The target is the osmotically inducible protein OsmC from Flavobacterium.

Target sequence: MKTSQEYQVDLECQLNGTAKVSAVIFNNDIEVSSYSCLKNLDENAWSAEHLFLAAVESSYMTAFFNTAKHKGIKFKKFKSSARAAILLSDEFSEITDIVLRPMAVIEESKMINKTLKIFSICKEHCLVLKALNVRLHIFPSVSLE

Starting binder sequence: GDSLDDFELDALVYDVDPDDFADIQRRQKRLFAEVDRRYDELQATGDPKDLEKLRSVIDRLEELEVRLNVLQIKRQAQ

Folding the sequences together gives this model.
């Protein structure tokens, strides 16, 4: 059975304030940095590039959680880092490469190889990333704590 | 400063002992440090030649993982 699902986010930026991204169904806003907003008073605001990397991180994590649940693998923690290569020109900037380093902390050493196999599957299940012209390099690891 | 040349990068990938797990982790740490260094260089310059240098180290990291998988399979088969 297939269903459709729609997503909506909104952005508002005031010239004398910060930019915020919101959605009706969430109570939380994301404060975003905008070079074009003429004002940046908060060093903690997210750039568009950081938001893109956060989407990559959360999409991969979600694929891992869903696959691990389906395969019956339990884990204590999931951690990940991502770094992007950006080419800059006078006309545009381009994200070309992302190095993603996800890590799962598991309880049993006998599950290490199965967990690594799950990581290899997750790249193909991150459909949001397949539409992008970006080279994604994934280096997963598993630890026991 | 402490960048790795192509000879040093190849040594980290091809002279690996698959039974020396501490050395493998040390090699991977050095390769990731070089990736970070070349990311910083690319970000500072924006030069496509620096992107090629970054991808070169990334490719070696991927090659090391392939080699380790092959070597571990051969060890288990013996």
């Amino acid at each position: 059975m297939k269903t459709s699902q729609e997503y909506q986010v909104d952005l508002e930026c005031q010239l004398n304030g910060t930019a915020k991204v919101s959605a009706v169904i969430f109570n939380n806003d994301i404060e975003v940095s905008s070079y074009s907003c003429l004002k940046n008073l908060d060093e903690n605001a997210w750039s568009a590039e950081h938001l893109f990397l956060a989407a990559v991180e959360s999409s991969y994590m979600t694929a891992f959680f869903n696959t691990a649940k389906h395969k019956g693998i339990k884990f204590k923690k999931f951690k990940s880092s991502a770094r992007a290569a950006i080419l800059l020109s006078d006309e545009f900037s381009e994200i070309t490469d992302i190095v993603l380093r996800p890590m799962a902390v598991i309880e049993e050493s006998k599950m290490i190889n199965k967990t690594l196999k799950i990581f290899s599957i997750c790249k193909e299940h991150c459909l949001v990333l397949k539409a992008l012209n970006v080279r994604l390099h994934i280096f997963p690891s598993v630890s026991l704590e | 400063g402490d960048s790795l040349d192509d000879f040093e990068l190849d040594a980290l990938v091809y002279d690996v002992d698959p039974d020396d797990f501490a050395d493998i982790q040390r090699r991977q740490k050095r390769l990731f440090a070089e990736v970070d260094r070349r990311y910083d260089e690319l970000q500072a310059t924006g030069d496509p030649k620096d992107l090629e240098k970054l991808r070169s180290v990334i490719d070696r990291l991927e090659e090391l993982e392939v080699r380790l998988n092959v070597l571990q399979i051969k060890r288990q088969a013996q």

All structures and binding effects described here are computed predictions, not measurements.

Variant 1 mutates the binder with F32Q and Q76Y. Phe32 in helix 2 lies against target Arg101 and Phe139, while Gln76 in helix 3 has no stable partner. The predicted outcome is a gain in binding, and both mutations are kept. The binder repositions: Gln32 hydrogen-bonds to Arg101, and Tyr76 meets target Ser109, Ile112 and Leu144. The ring plausibly extends the interface onto this largely nonpolar patch.

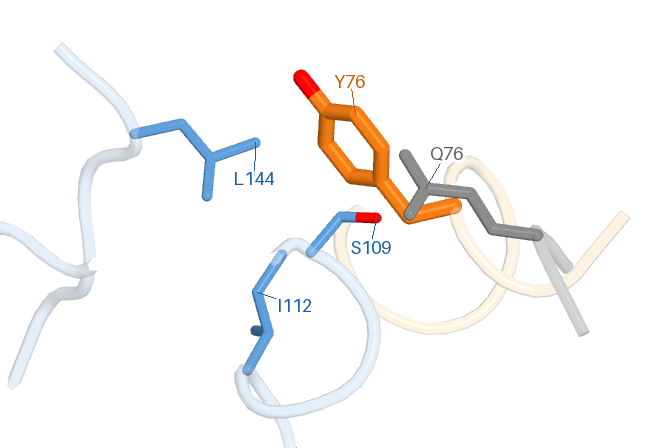
Q76Y near target Ser109, Ile112 and Leu144, with the old binder overlaid on the new pose (old side chain gray, new orange, target blue). Throughout, dashed lines are the polar contacts of just the one model drawn; a bond that most other predictions lack is treated as absent in the text.

Variant 2 combines D10H and I58Y. Asp10 in helix 1 forms a salt bridge with target Lys117, and Ile58 in helix 3 contacts target Val99, His137 and Phe139. Binding is probably far looser than in the running best. His10 loses the bridge, and Tyr58, though it keeps the same partners, may be too bulky.

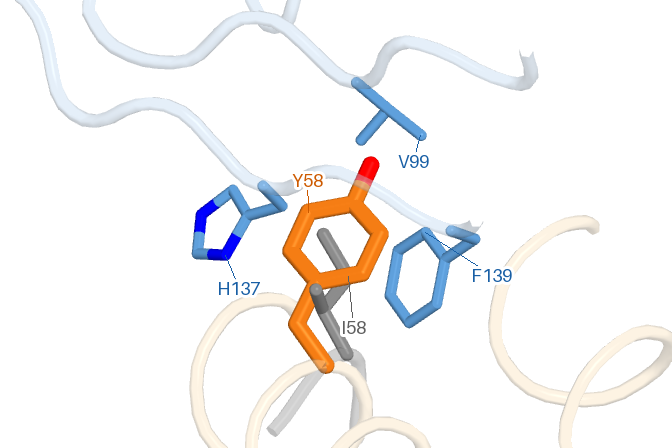
I58Y with target Val99, His137 and Phe139.

Variant 3 introduces G46L and D59E. Loop residue Gly46 grazes target Leu87 and Leu88, and Asp59 in helix 3 grazes target His137. The pair rates as a large setback for predicted binding. Leu46 reaches Leu88, but Glu59 finds no lasting partner and binder Glu65 loses its salt bridge. The loop may need glycine's flexibility.

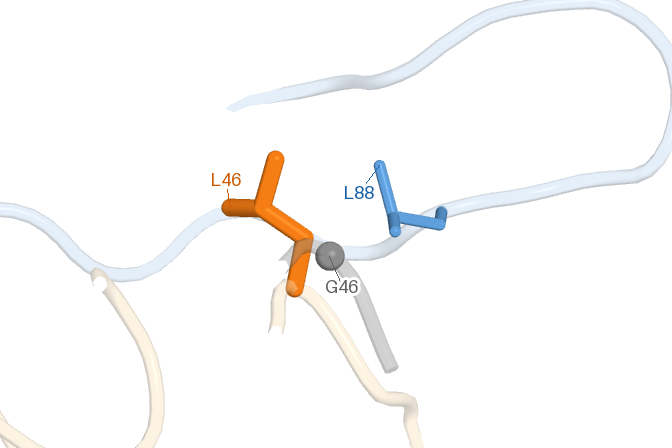
G46L beside target Leu88, with the old binder overlaid on the new pose.

Variant 4 carries L42F and E65D. Leu42 in helix 2 lightly brushes target Ala85, Ile86 and Leu87; Glu65 in helix 3 pairs with target Arg101 and rests on Phe139. The computed result is a large loss of binding. Phe42 engages those three residues more fully, but the shorter Asp65 misses Arg101. Binder Asn69, Gln72 and Ile73 also lose contacts, suggesting that helix 3 sits less well.

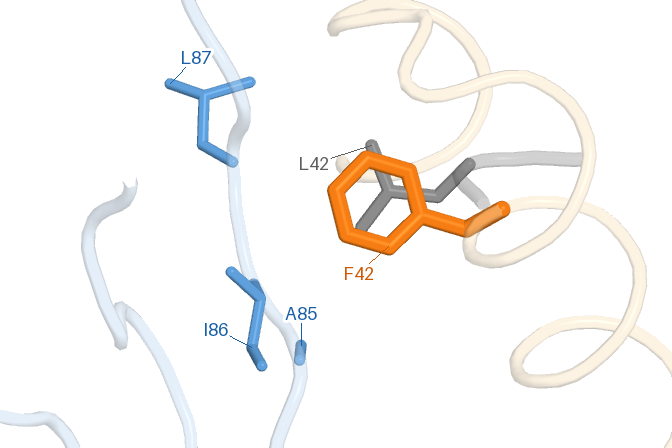
L42F with target Ala85, Ile86 and Leu87.

Variant 5 pairs E65D with L61F in helix 3. Leu61 and Glu65 both touch target Phe139, and Glu65 bridges to Arg101. This variant probably binds much more loosely than the running best. No reliable binding arrangement emerges, so contacts cannot explain the result, although crowding by Phe61 is conceivable.

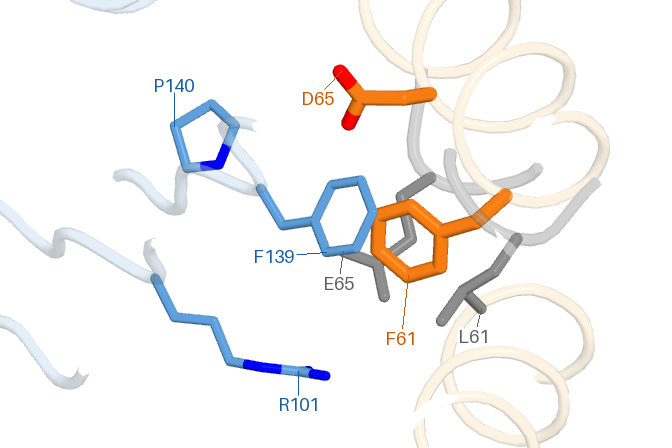
E65D and L61F with target Arg101, Phe139 and Pro140.

Variant 6 makes Y39F and E65H. Tyr39 in helix 2 lies on target Arg83 and Ala85, and Glu65 still contacts Arg101 and Phe139. The pair counts as an improvement in predicted binding and enters the running best. Phe39 additionally covers target Ala84 and Val99, perhaps settling more easily without a hydroxyl. His65 packs against Phe139 and Pro140 and hydrogen-bonds to the latter's backbone. Binder Asp36 and Asp40 gain salt bridges to Arg101 and Arg83, respectively, possibly offsetting the one Glu65 supplied.

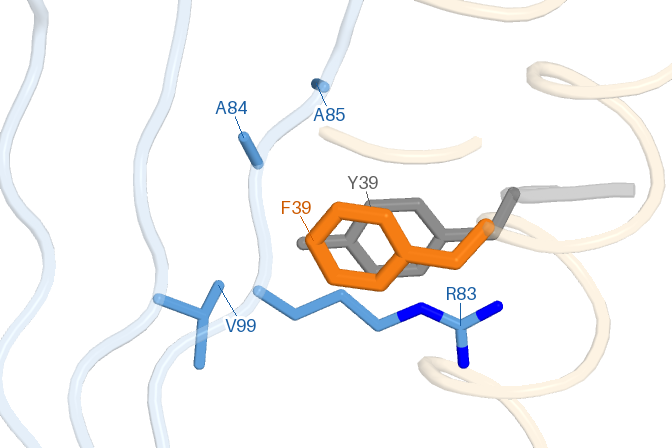
Y39F with target Arg83, Ala84, Ala85 and Val99.

Variant 7 changes the end of helix 3 with Q72L and Y76I. Gln72 touches target Ile112 and hydrogen-bonds to the Val142 backbone; Tyr76 spans target Ser109, Ile112 and Leu144. The predicted outcome is a loss of binding. Leu72 cannot form that hydrogen bond, and the smaller Ile76 falls short of Leu144. Either loss could be responsible.

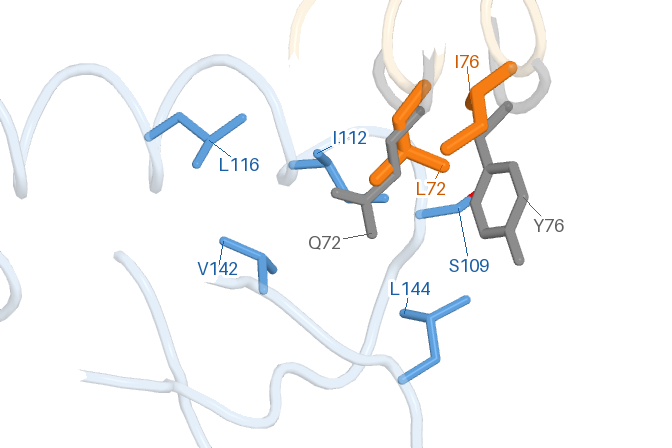
Y76I and Q72L with target Ser109, Ile112, Leu116, Val142 and Leu144.

Variant 8 places L54W and E62M in helix 3. Leu54 only skims target Ala85, and Glu62 rests on target Phe139. Binding is probably looser than in the running best. Trp54 contacts target Ala85, Asp97 and Val99, and Met62 adds Ile138. However, binder Phe39 leaves Val99, and Asp36 and Asp40 lose salt bridges, so the large indole may displace helix 2.

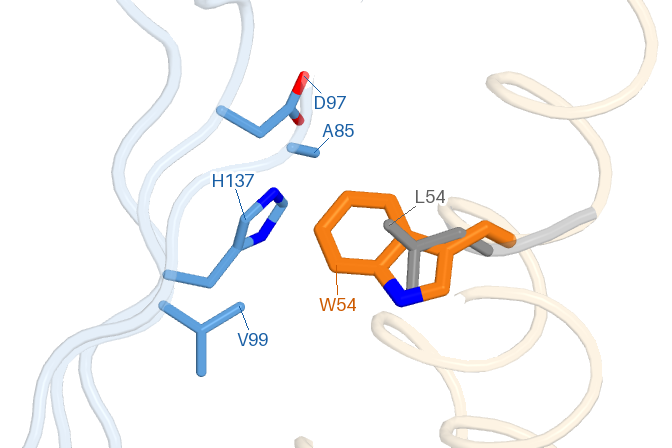
L54W with target Ala85, Asp97, Val99 and His137.

Variant 9 tests L51E and R55W, early in helix 3. Leu51 contacts target Leu87 and Thr96, while Arg55 forms a salt bridge with target Asp97 and lies against the like-charged Arg135. The pair rates as a major setback for modelled binding. No dependable pose is found. Putting a charge on a nonpolar contact and removing an ion pair could both contribute.

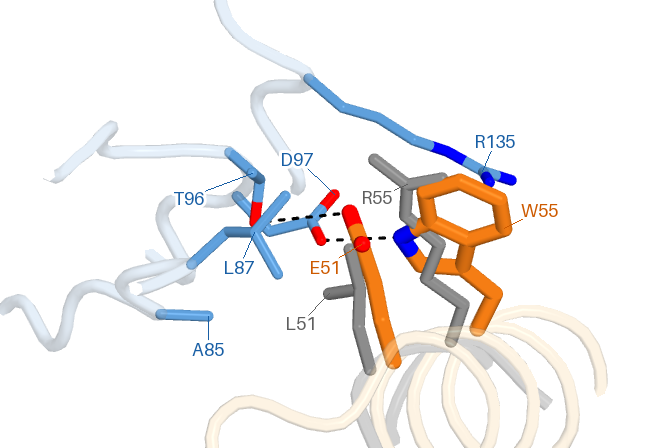
L51E and R55W with target Ala85, Leu87, Thr96, Asp97 and Arg135.

Variant 10 combines L54K and E62D, at the positions that skim target Ala85 and rest on Phe139, respectively. The computed result is a large loss of binding. Asp62 stays on Phe139, but Lys54 has no stable partner. The binder shifts, and its Pro48 and Leu51 leave target Leu87. Lysine may suit this mostly nonpolar region poorly.

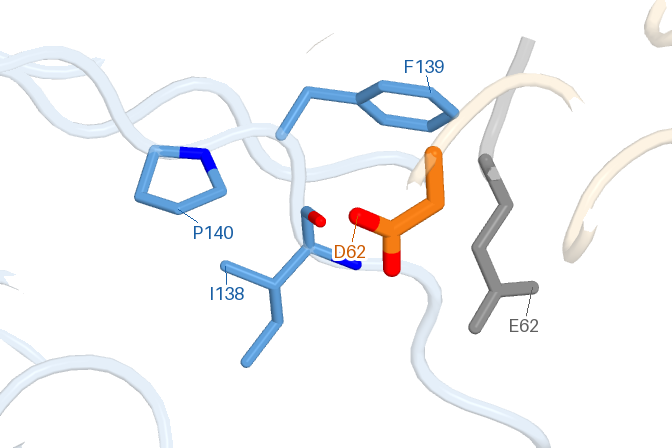
E62D with target Ile138, Phe139 and Pro140.

Variant 11 introduces V35P and E62R. Val35 in helix 2 grazes target Arg101, and Glu62 lies on Phe139. Binding is probably far looser than in the running best. Both new residues touch Phe139, and Arg62 also reaches target His137, but the binder moves and sheds contacts with target Ala84, Ala85 and Leu87. Proline, lacking a backbone NH, may distort helix 2.

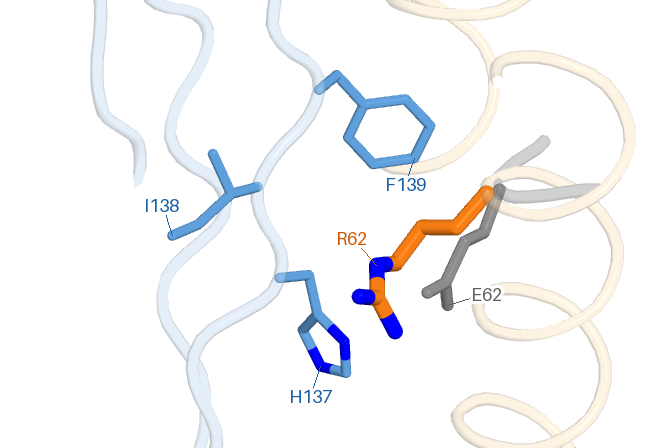
E62R with target His137, Ile138 and Phe139.

Variant 12 carries I24V and L61S. Ile24 in helix 2 makes no sustained target contact, and Leu61 leans on target Phe139. The pair counts as an improvement in predicted binding, and both mutations are retained. Val24 remains without a partner, and Ser61 still touches Phe139. Binder Gln32 now meets Phe139 and hydrogen-bonds to Arg101, while Glu62 hydrogen-bonds to target His137. The small serine may let its neighbors settle closer, though its effect is not isolated.

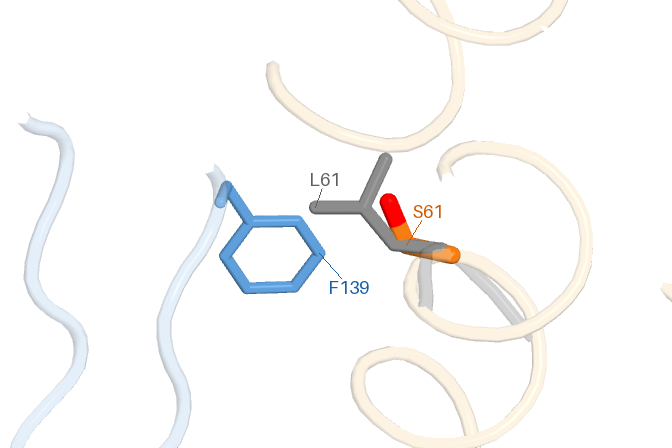
L61S beside target Phe139.

Variant 13 makes F39A and R55P. Phe39 covers target Arg83, Ala84, Ala85 and Val99, and Arg55 contacts target Asp97 and Arg135. The predicted outcome is a large loss of binding. The model yields no trustworthy pose. Alanine removes a broad packing surface, and proline both eliminates the Asp97 salt bridge and may disrupt helix 3.

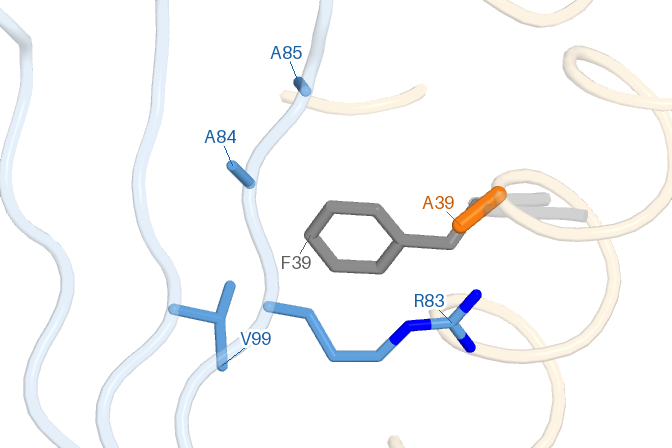
F39A with target Arg83, Ala84, Ala85 and Val99, with the variant overlaid on the earlier design's pose.

Variant 14 pairs E62G with H65W. Both original residues touch target Phe139; Glu62 also hydrogen-bonds to His137, and His65 to the Pro140 backbone. Binding is probably looser than in the running best. Trp65 preserves the histidine's contacts and adds packing against Pro140, whereas Gly62 loses His137 and hardly reaches Phe139. The missing side chain and glycine's low helix propensity may explain the decline.

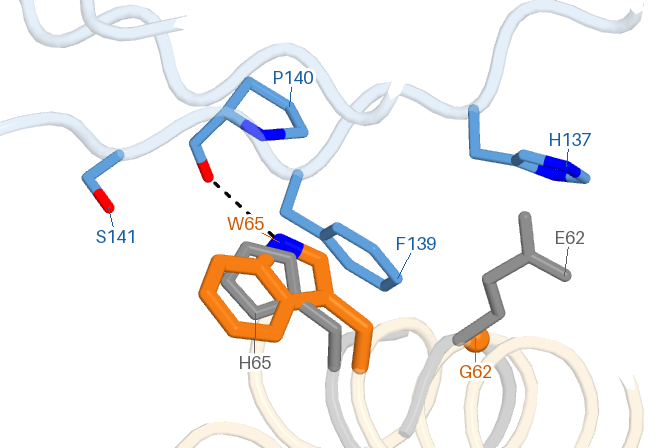
H65W and E62G with target His137, Phe139, Pro140 and Ser141.

Variant 15 tests D36Y and H65K. Asp36 in helix 2 forms salt bridges with target Arg83 and Arg101, and His65 engages target Phe139 and Pro140. The pair rates as a large setback for predicted binding. Its placement on the target is uncertain. Removing an acid and adding a base near these arginines is likely unfavorable.

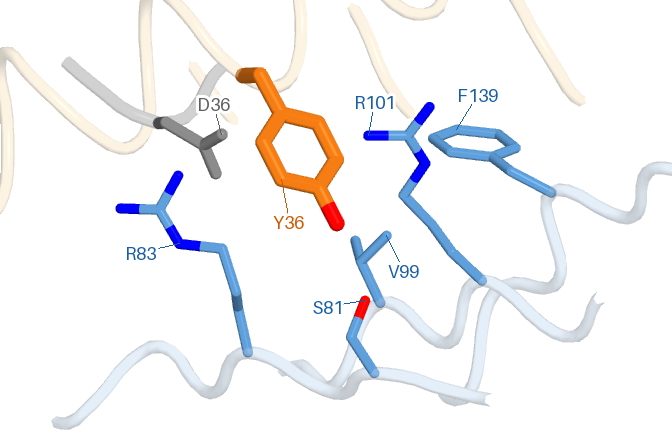
D36Y with target Ser81, Arg83, Val99, Arg101 and Phe139.

Variant 16 combines D36N and L51F. Asp36 bridges target Arg83 and Arg101, and Leu51 rests on target Leu87 and Thr96. The computed result is a loss of binding. Neutral Asn36 hydrogen-bonds to Arg83 but forms neither salt bridge, and Phe51 trades Leu87 for target Ala85. The lost charge is a plausible cause, although Phe51 may contribute.

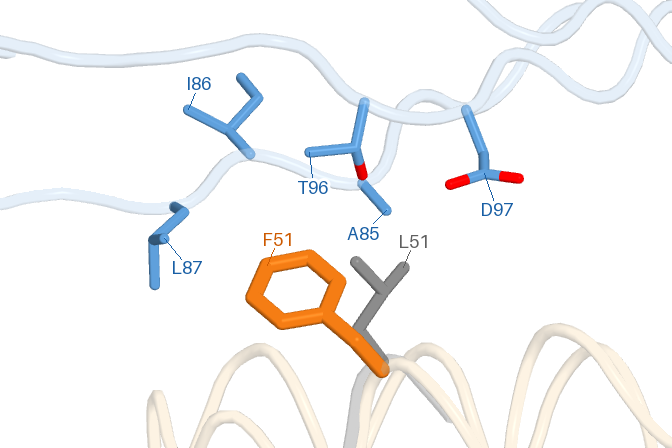
L51F with target Ala85, Ile86, Leu87, Thr96 and Asp97.

The best design overall is variant 12, which carries I24V, F32Q, Y39F, L61S, E65H and Q76Y. It has a confidently modelled interface and is predicted to bind far better than the starting design.

Final binder sequence: GDSLDDFELDALVYDVDPDDFADVQRRQKRLQAEVDRRFDELQATGDPKDLEKLRSVIDRSEELHVRLNVLQIKRYAQ

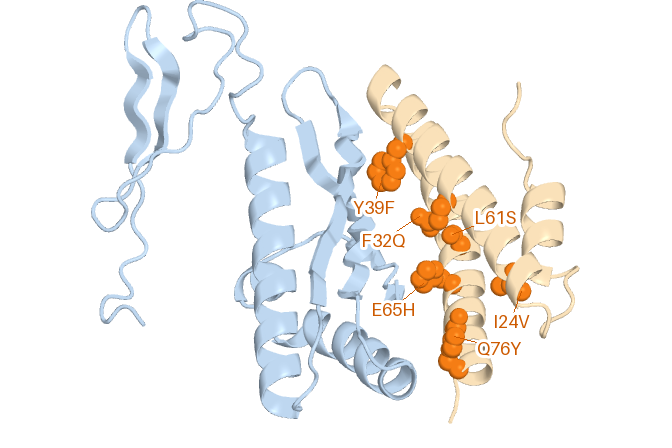
The final complex, with the target pale blue, the binder pale orange and side chains that differ from the start as orange spheres.

The predictions favor a binder whose helices 2 and 3 lie across the target's strands, although paired mutations leave individual contributions uncertain. Helix 2 does best with Gln32 hydrogen-bonding to target Arg101, acids at 36 and 40 facing the Arg83 and Arg101 region, and Phe39 over target Ala84, Ala85 and Val99. Aliphatic residues at binder positions 42, 51 and 58 supply nonpolar packing, Gly46 suits the loop, and Arg55 complements target Asp97. Around target Phe139, the preferred set is a small Ser61, Glu62 bonding to target His137, and His65 bonding to the target Pro140 backbone. Further along, Gln72 bonds to the target Val142 backbone, and aromatic Tyr76 reaches target Ile112 and Leu144.

The predictions disfavor designs with bulkier rings at binder positions 42, 51, 54, 58 or 61, charges at 51 or 54, prolines within the contacting helices, or replacements for Asp36, Arg55 or Glu62. A larger side chain that gains local contacts often coincides with lost contacts elsewhere and weaker predicted binding.